# Tuning a nanobody against TPD1 protein homolog 1-like

The target was TPD1 protein homolog 1-like, from Pentapetalae, possibly just one domain of it.

Target sequence: MNRIGGECSKDDVAIYQGPTEPLPDGVPTYTVQILNVCASDCSISDIHVSCGWFSSARLVNPSVFRRIYYDDCLVNDGNALGPGDGISFQYANSFPYPLSVSAVSC

Starting nanobody, numbered sequentially along the chain: QVQLVESGGGLVQAGGSLRLSCAASRRSSDLFGMAWFRQAPGKEREFVAKIFWVVGKATYGDSVKGRFTISRDKGKNTVYLQMDSLKPEDTAVYYCAAVTVYYTGKLGRNFDYWGQGTQVTVSS

Predicted complex (target, then binder):
């Protein structure tokens, strides 16, 4: 009995990342999409992402995505992504950060 | 700016089928999600279906689950709504909606770009 309120796992959260138009000074920019892809209509909260020393030359809305500790980024301020929900944001850095889901709550 | 052009509406008998299309003017890589909404006269706009563009994962409103199917063709920048087992209560103007990856925040059921709508009339 590991989860209260439903069944889900970090595999029910998908991360997509790809390059977008760079900043005017040439700094690369990346778009990140983090999606609830749960087939059974689960609501998923407290989503954490392994993100290293994530940093952006362009401000990322901290209620959407922010690093709270080394290699620990919080999605959507910990609030639930309901069935069919997702978030999107852009960041700027000279290289793309490897991003993977590290923890979720159901 | 995204321009959305709906097509495929018309008159159909109850129990019949209809397929709506919506072409987006923006590159496939710019789209985050697309959706269909509908509005009957004197009623509030109702969510019908949405699809995540990158993964093709669909979500449906309760009144259409099992009868309607949303899909997309990335090559044509187009979303479709296959409507089966149509009922007179499905009569409405159907609107296509979209949101781009430049949207910062939660997708939900809020969309930034809207088509002008296409009429669907289901006769009994």
């Amino acid at each position: 009995m590991n989860r209260i309120g439903g069944e889900c796992s970090k595999d029910d959260v998908a991360i997509y990342q790809g390059p977008t138009e760079p900043l005017p000074d040439g700094v690369p920019t990346y778009t990140v999409q983090i999606l609830n892809v749960c087939a059974s209509d689960c609501s998923i909260s407290d989503i954490h992402v392994s993100c290293g020393w994530f940093s952006s030359a362009r401000l990322v809305n901290p209620s959407v995505f922010r690093r709270i500790y080394y290699d620990d980024c919080l999605v959507n301020d910990g609030n639930a992504l309901g069935p069919g929900d997702g978030i999107s944001f852009q960041y700027a850095n000279s290289f793309p950060y490897p991003l993977s889901v590290s923890a979720v709550s159901c | 700016q995204v321009q959305l052009v709906e097509s495929g509406g018309g008159l159909v008998q109850a129990g019949g089928s209809l397929r709506l299309s919506c072409a987006a003017s923006r590159r496939s890589s710019d789209l985050f999600g697309m959706a269909w909404f509908r509005q009957a006269p004197g009623k509030e706009r109702e969510f019908v279906a949405k699809i995540f563009w990158v993964v093709g994962k669909a979500t449906y409103g309760d009144s259409v689950k099992g009868r309607f199917t949303i899909s997309r063709d990335k090559g044509k920048n187009t979303v479709y709504l296959q409507m089966d087992s149509l009922k007179p209560e499905d009569t409405a103007v159907y609107y296509c909606a979209a949101v781009t990856v430049y949207y910062t925040g939660k997708l939900g059921r809020n969309f930034d770009y809207w088509g002008q709508g296409t009429q669907v009339t289901v006769s009994s």

All structures and effects on binding here were computed from a model's assessment of the interface, not measured.

## The aromatic side chains and their neighbours

What p.Phe32Trp and p.Phe52Arg did, basically, was slash predicted binding. In the starting design, the first incumbent, the binder's Phe32 (CDR1) and Phe52 (CDR2) both lay against target Leu35 and Gly86. The candidate could not be placed reliably, but extra bulk and a charge plausibly suited this uncharged patch poorly.

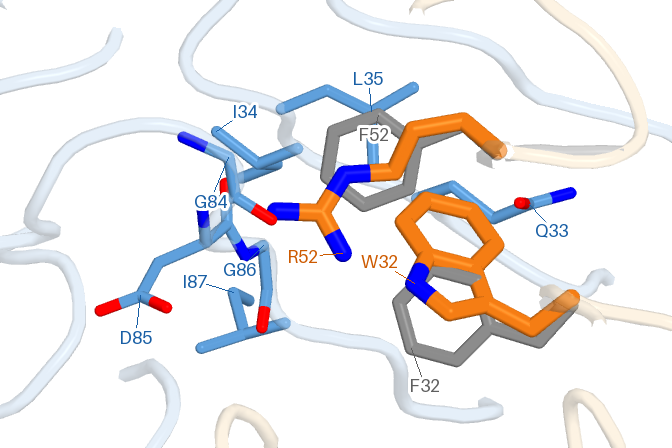
Mutations p.Phe32Trp and p.Phe52Arg laid onto the earlier pose near target Leu35 and Gly86, with old side chains gray, new ones orange and target residues blue. Here and below, any dashes link polar atoms that lie close in one sampled model; the text counts only contacts that most of the models share.

Next the binder was changed by p.Thr59Leu and p.Leu107Val, and what followed was a severe predicted impairment. Its Thr59 had rested on target Gly84, while its Leu107, in CDR3, made a backbone-to-backbone hydrogen bond with target Gly86. Valine has the same backbone groups, and with no dependable pose the loss went unexplained.

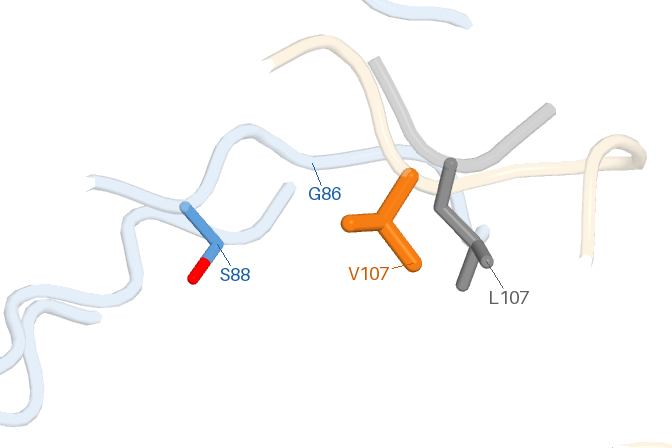
Mutation p.Leu107Val beside target Gly86 and Ser88.

The p.Phe32Ser and p.Gly105Tyr candidate, modelled with the target, seemed a far weaker binder. Its placement was uncertain. Serine gave up the ring that had covered target Gln33, Leu35 and Gly86 through Ser88, and tyrosine may have crowded the backbone hydrogen bond from binder Gly105 to target Ser88.

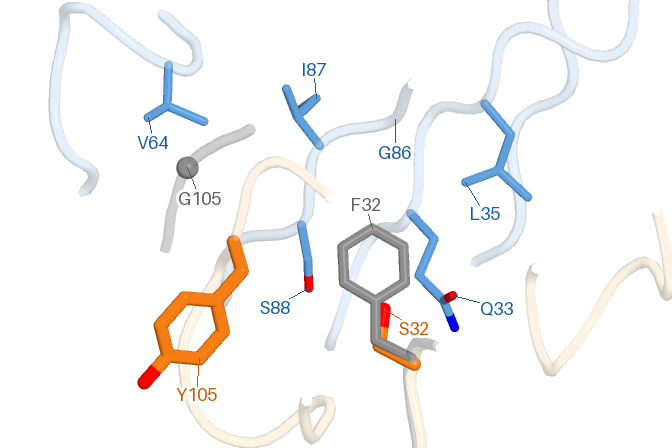
Mutations p.Phe32Ser and p.Gly105Tyr laid onto the earlier pose near target Leu35, Val64 and Ser88.

With p.Phe52Trp and p.Val101Ala swapped in, the binder ended up much weaker in prediction, and no convincing complex emerged. Binder Val101 had touched target Thr31 and hydrogen-bonded through its backbone to target Ser88 and Gln90. Alanine may have offered too little support there, or tryptophan may have overfilled the space beside target Leu35.

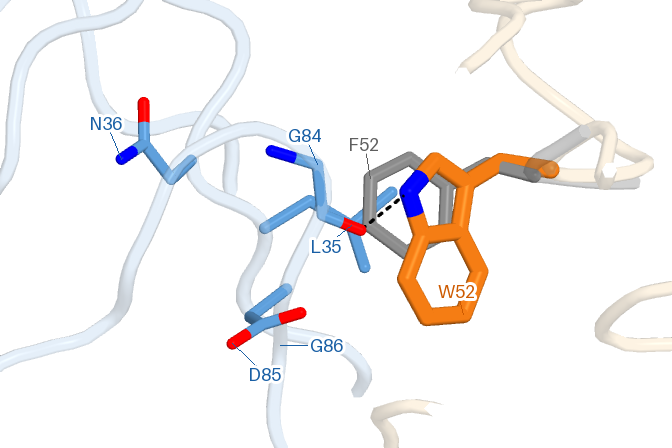
Mutation p.Phe52Trp near target Leu35 and Gly84 through Gly86.

Computed scoring placed p.Phe32His with p.Val101Asn far below the incumbent. Both mutations put polar groups where hydrocarbon had met the target's strands. Burying such groups without partners is costly, though the pose was too uncertain to confirm that cause.

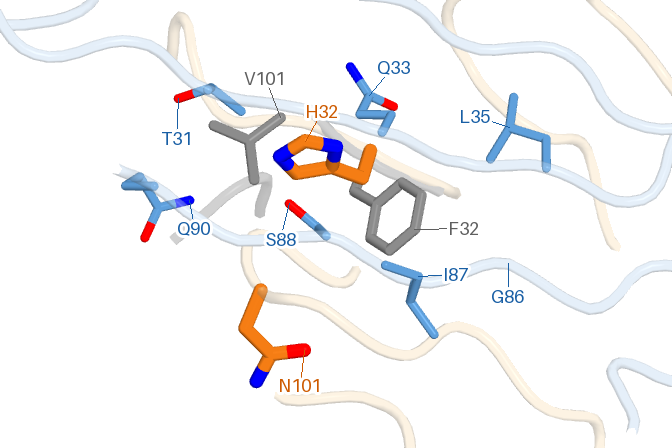
Mutations p.Phe32His and p.Val101Asn laid onto the earlier pose near target Thr31, Leu35 and Ser88.

Together, p.Phe32Tyr and p.Gly108Arg cut predicted binding sharply. Binder Gly108 had only grazed target Asp85, so arginine might have supplied a salt bridge, while tyrosine added just a hydroxyl to the ring. The model settled on no trustworthy arrangement, leaving the cause open.

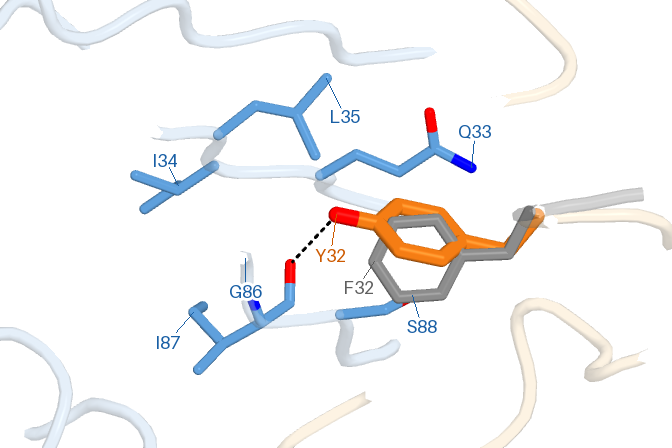
Mutation p.Phe32Tyr near target Gln33, Leu35 and Ser88.

When p.Phe32Tyr was paired with p.Val54Leu, a predicted impairment followed. Binder Tyr32 kept target Gln33 and Ser88 but let go of Leu35, Gly86 and Ile87. The binder's Leu54 left target Tyr16, which valine had leaned on, and merely brushed Gln33. Binder Val101 also lost its bond to target Ser88, suggesting that the fit had shifted.

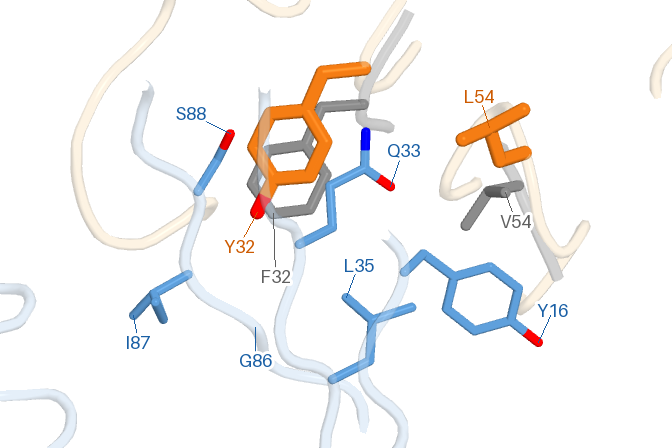
Mutations p.Phe32Tyr and p.Val54Leu near target Tyr16, Gln33 and Leu35.

## CDR3 along the target's strands

Modelled in complex, the p.Val101Phe and p.Tyr102His candidate looked far weaker than the incumbent and had no well-defined position. Binder Tyr102 had only skimmed target Thr20 and Gln90. Position 101 had more to lose, and a large ring there may have disturbed the backbone bonds to target Ser88 and Gln90.

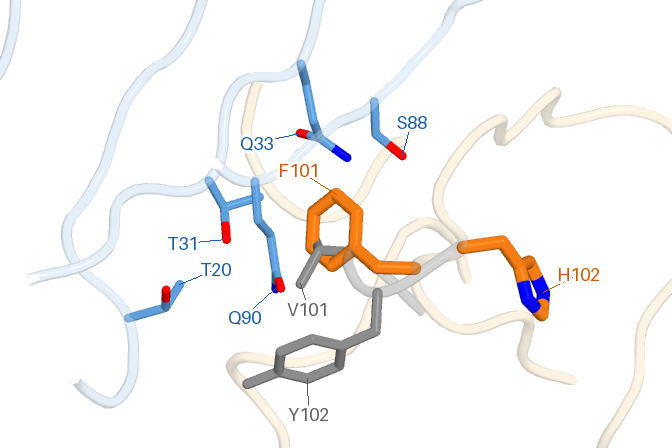
Mutations p.Val101Phe and p.Tyr102His near target Thr31, Ser88 and Gln90.

Swapping in p.Thr104Gln and p.Lys106Val gave a much stronger predicted binder, which became the incumbent. Binder Lys106 had formed a salt bridge with target Asp85 and a hydrogen bond to the Ala80 backbone. Valine surrendered both but stayed against target Leu81, Asp85 and Ile87. Binder Gln104, like the threonine before it, made only glancing contact.

Elsewhere, binder Arg27 gained a salt bridge to target Glu21 and binder Val54 reached target Gln33, while binder Gly105 lost its bond to target Ser88. A compact hydrophobic group may have suited the target's leucine and isoleucine better than lysine did, but neither mutation was tested alone.

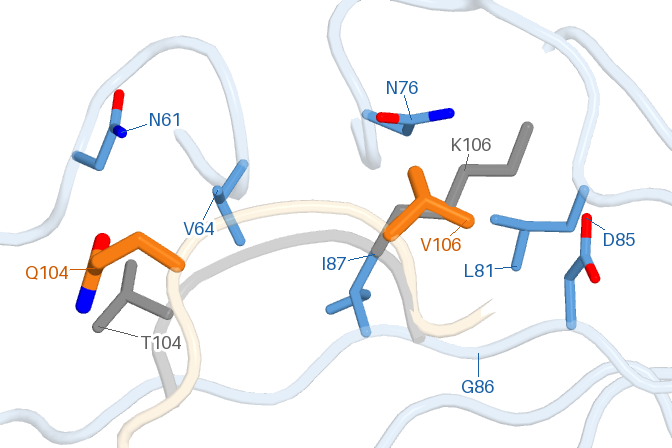
Mutations p.Lys106Val and p.Thr104Gln near target Asn61, Leu81, Asp85 and Ile87.

The prediction for p.Val101Ser with p.Leu107Asn fell far below the new incumbent. Binder Ser101 lost its bonds to target Ser88 and Gln90 and its contact with Thr31, while binder Asn107 no longer held target Gly86. These were backbone bonds, so the hydrophobic side chains had probably helped position the loop to make them.

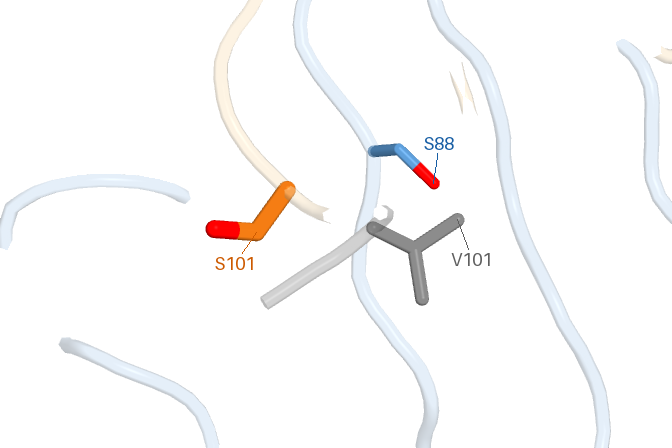
Mutation p.Val101Ser near target Ser88, with the old binder laid onto the new pose.

## CDR1 and CDR2 across the strands and nearby loops

What p.Arg27Asn and p.Phe32Tyr did was greatly reduce predicted binding. Asparagine removed the charge behind the binder's salt bridge to target Glu21, and tyrosine again altered the ring beside target Leu35. Without a credible pose, their effects could not be separated.

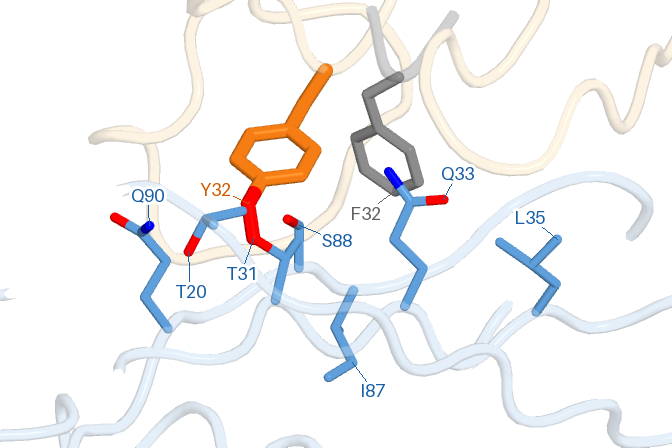
Mutation p.Phe32Tyr near target Gln33, Leu35 and Ile87.

The binder then took p.Thr59Arg and p.Leu107Arg, and computed binding declined. Its Thr59 had scarcely reached target Gly84, whereas Arg59 lay against Pro83 and Gly84, hydrogen-bonded to the Cys38 backbone and formed a salt bridge with Asp41. Binder Arg107 kept the bond to target Gly86, and CDR3 gained bonds to target Ser88 and Asn61. These richer contacts did not explain the decline.

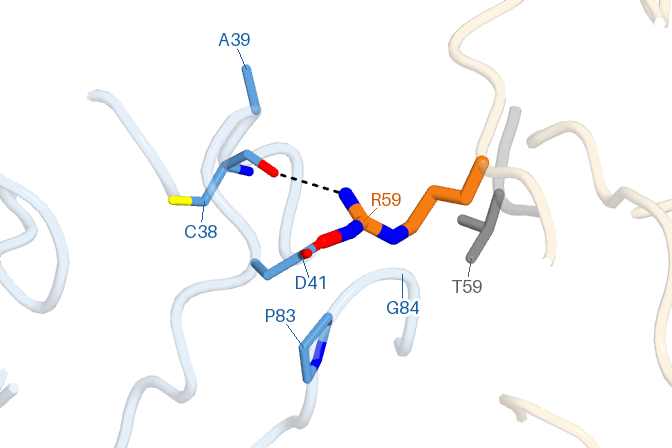
Mutation p.Thr59Arg near target Cys38, Asp41, Pro83 and Gly84.

The modelled p.Phe52Leu and p.Val101Ile candidate seemed a stronger binder and took over as incumbent. Binder Leu52 kept target Leu35 and Gly84 but released Asp85 and Gly86. Binder Ile101 preserved valine's contact with target Thr31 and its bonds to Ser88 and Gln90.

Binder Lys57 gained a salt bridge to target Asp41 and a bond to the Cys38 backbone, and binder Thr59 met target Pro83, although binder Val54 and Val106 slipped off target Gln33 and Asp85, respectively. Perhaps the smaller leucine let CDR2 settle closer, but the gain belonged to the pair.

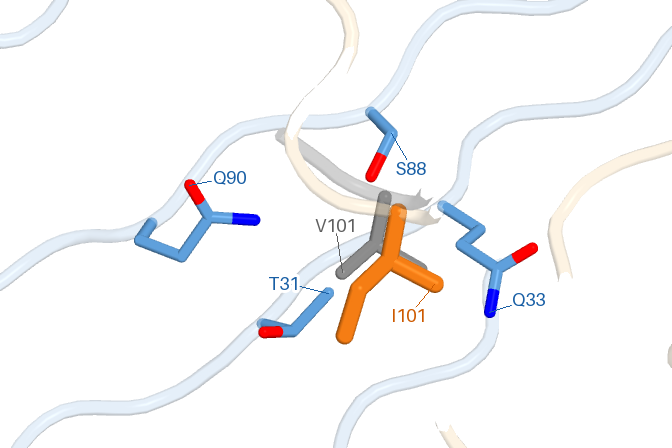
Mutation p.Val101Ile near target Thr31, Gln33, Ser88 and Gln90.

With p.Arg27Thr and p.Phe32Trp, the binder ended up far weaker in the model. Its Arg27 had by then only a faint contact with target Glu21, which threonine lost. Binder Trp32 touched the same target residues as phenylalanine, and binder Tyr103 and Gly105 gained bonds to target Ser88. However, binder Ile101 lost target Thr31 and Gln90, and binder Lys57 lost target Val37. The larger ring may have displaced the neighbouring loops.

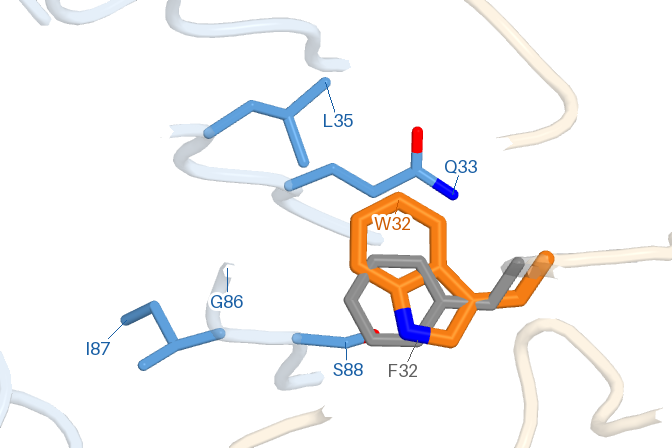
Mutation p.Phe32Trp near target Gln33, Leu35 and Ser88.

Scoring put p.Arg27Lys with p.Leu52His far below the incumbent for predicted binding. Binder Lys27 kept the charge but made no lasting target contact. Binder His52 stayed on target Leu35 and hydrogen-bonded to Gln33, yet left Gly84, while binder Thr59 left target Pro83. The new polar bond apparently did not make up for the looser fit.

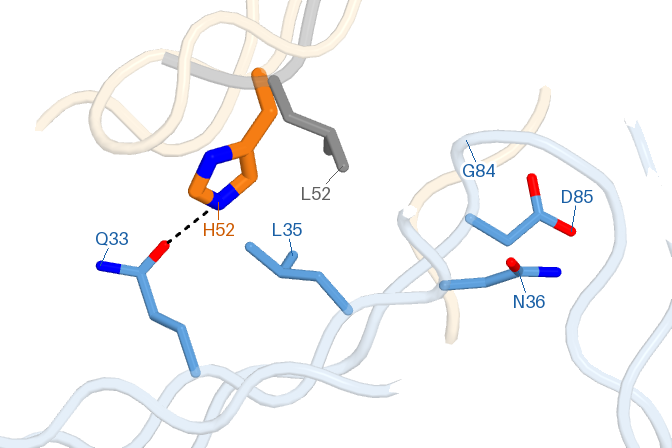
Mutation p.Leu52His near target Gln33, Leu35 and Gly84.

## Where the binder's loops meet Tyr16 and the Gly86 strand

The pair p.Val55Ala and p.Tyr103Gly boosted predicted binding and was carried forward. Binder Ala55 kept target Tyr16 but gave up valine's contact with Leu35. Binder Gly103, like the tyrosine, hardly met target Ser88.

The binder's Ile101 gained target Gln33, its Val106 regained target Asp85, and its Lys50 moved a hydrogen bond from the target's Gly84 backbone to that of Pro83. Binder Phe32 drew away from target Ile87 and Ser88. Trimming bulk may have let the loops reseat, though neither mutation could be credited alone.

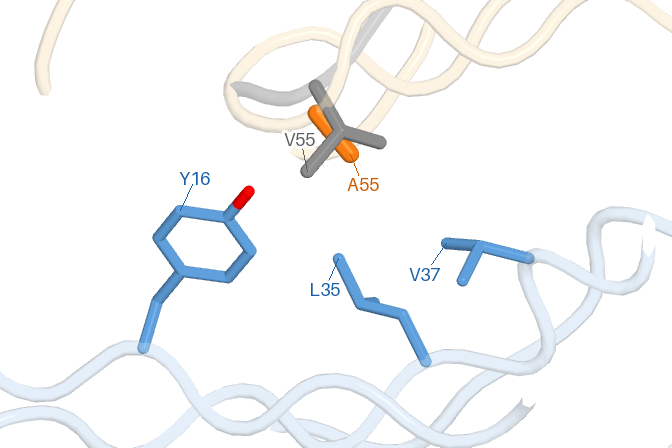
Mutation p.Val55Ala near target Tyr16, Leu35 and Val37.

After p.Phe32Val and p.Leu107Asn came a steep predicted impairment. Binder Val32 reached target Gln33 instead of Leu35 and Gly86, and binder Asn107 lost the backbone bond to Gly86. Binder Val106 came away from target Leu81 and Asp85, and binder Arg109 stopped resting on Asp85. A regained bond from binder Lys57 to target Cys38 evidently could not offset this loosening along the strand.

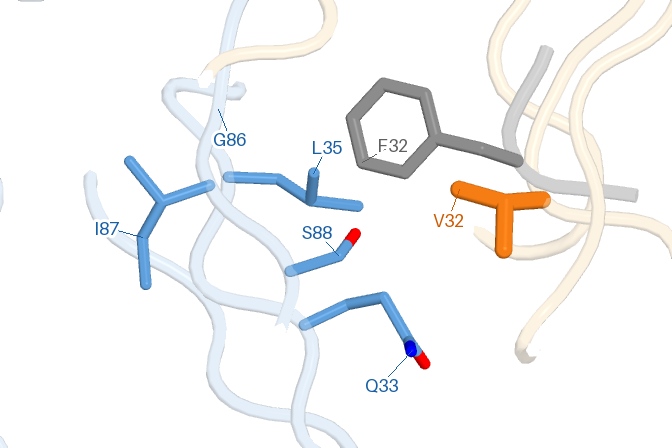
Mutation p.Phe32Val near target Gln33, Leu35 and Gly86.

In its modelled complex, the p.Thr59Leu and p.Gly105Asp candidate appeared weaker. Binder Leu59 sat more firmly on target Pro83 and Gly84 than threonine had, while binder Asp105 kept only a light touch on target Gly86. Binder Lys50 switched back to target Gly84, and binder Lys57 bonded to target Cys38. The contacts gave no clear reason, though glycine's flexibility may have mattered at binder position 105.

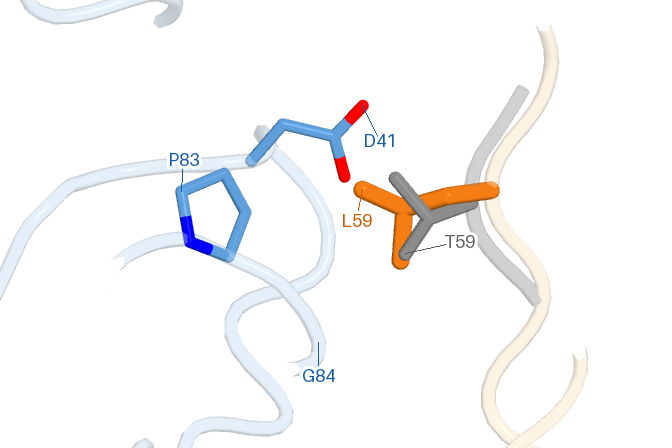
Mutation p.Thr59Leu near target Asp41, Pro83 and Gly84.

Swapping in p.Phe32Tyr and p.Val54Gly left a far weaker predicted binder that could not be positioned with confidence. Glycine removed the side chain that had met target Tyr16, and tyrosine added a polar tip to the ring over target Leu35 and Gly86. Either could have contributed.

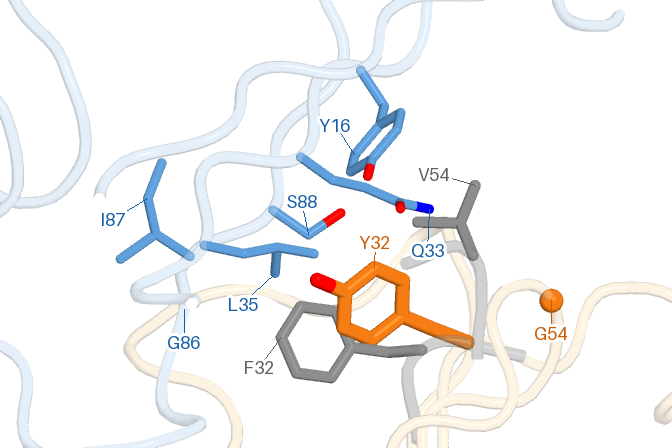
Mutations p.Phe32Tyr and p.Val54Gly near target Tyr16, Leu35 and Gly86.

## What the target wants from a binder

The best design carried p.Phe52Leu, p.Val55Ala, p.Val101Ile, p.Tyr103Gly, p.Thr104Gln and p.Lys106Val. It had a confidently modelled interface and was predicted to bind far better than the start.

Final sequence: QVQLVESGGGLVQAGGSLRLSCAASRRSSDLFGMAWFRQAPGKEREFVAKILWVAGKATYGDSVKGRFTISRDKGKNTVYLQMDSLKPEDTAVYYCAAVTIYGQGVLGRNFDYWGQGTQVTVSS

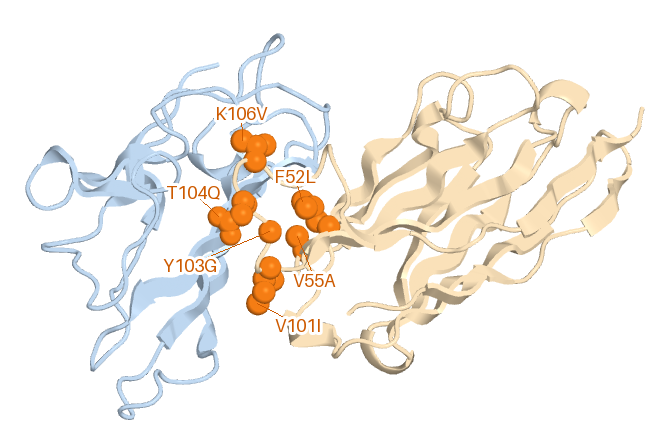
The whole final complex, with the target pale blue, the binder pale orange and side chains that differ from the start as orange spheres.

The predictions favored hydrophobic side chains of the right size against the target's strands. Binder Phe32 and Leu52 covered target Leu35, binder Val54 and Ala55 met target Tyr16, and binder Val106 lay by target Leu81. Binder Ile101 and Leu107 anchored CDR3 through backbone hydrogen bonds, the former to target Ser88 and Gln90 and the latter to Gly86. Positive charge had a place at binder Lys50 and Arg109, facing target Asp85, and at binder Lys57, facing target Asp41.

Because mutations came in pairs, the lessons for single positions remain inferences. The predictions argued against replacing binder Phe32 or Leu107, against polar or oversized residues at 52, and against straying from valine or isoleucine at 101. Candidates that enlarged binder Thr59 or Gly105 also fared worse. Overall, the models favored compact side chains and intact backbone bonds over simply adding contacts.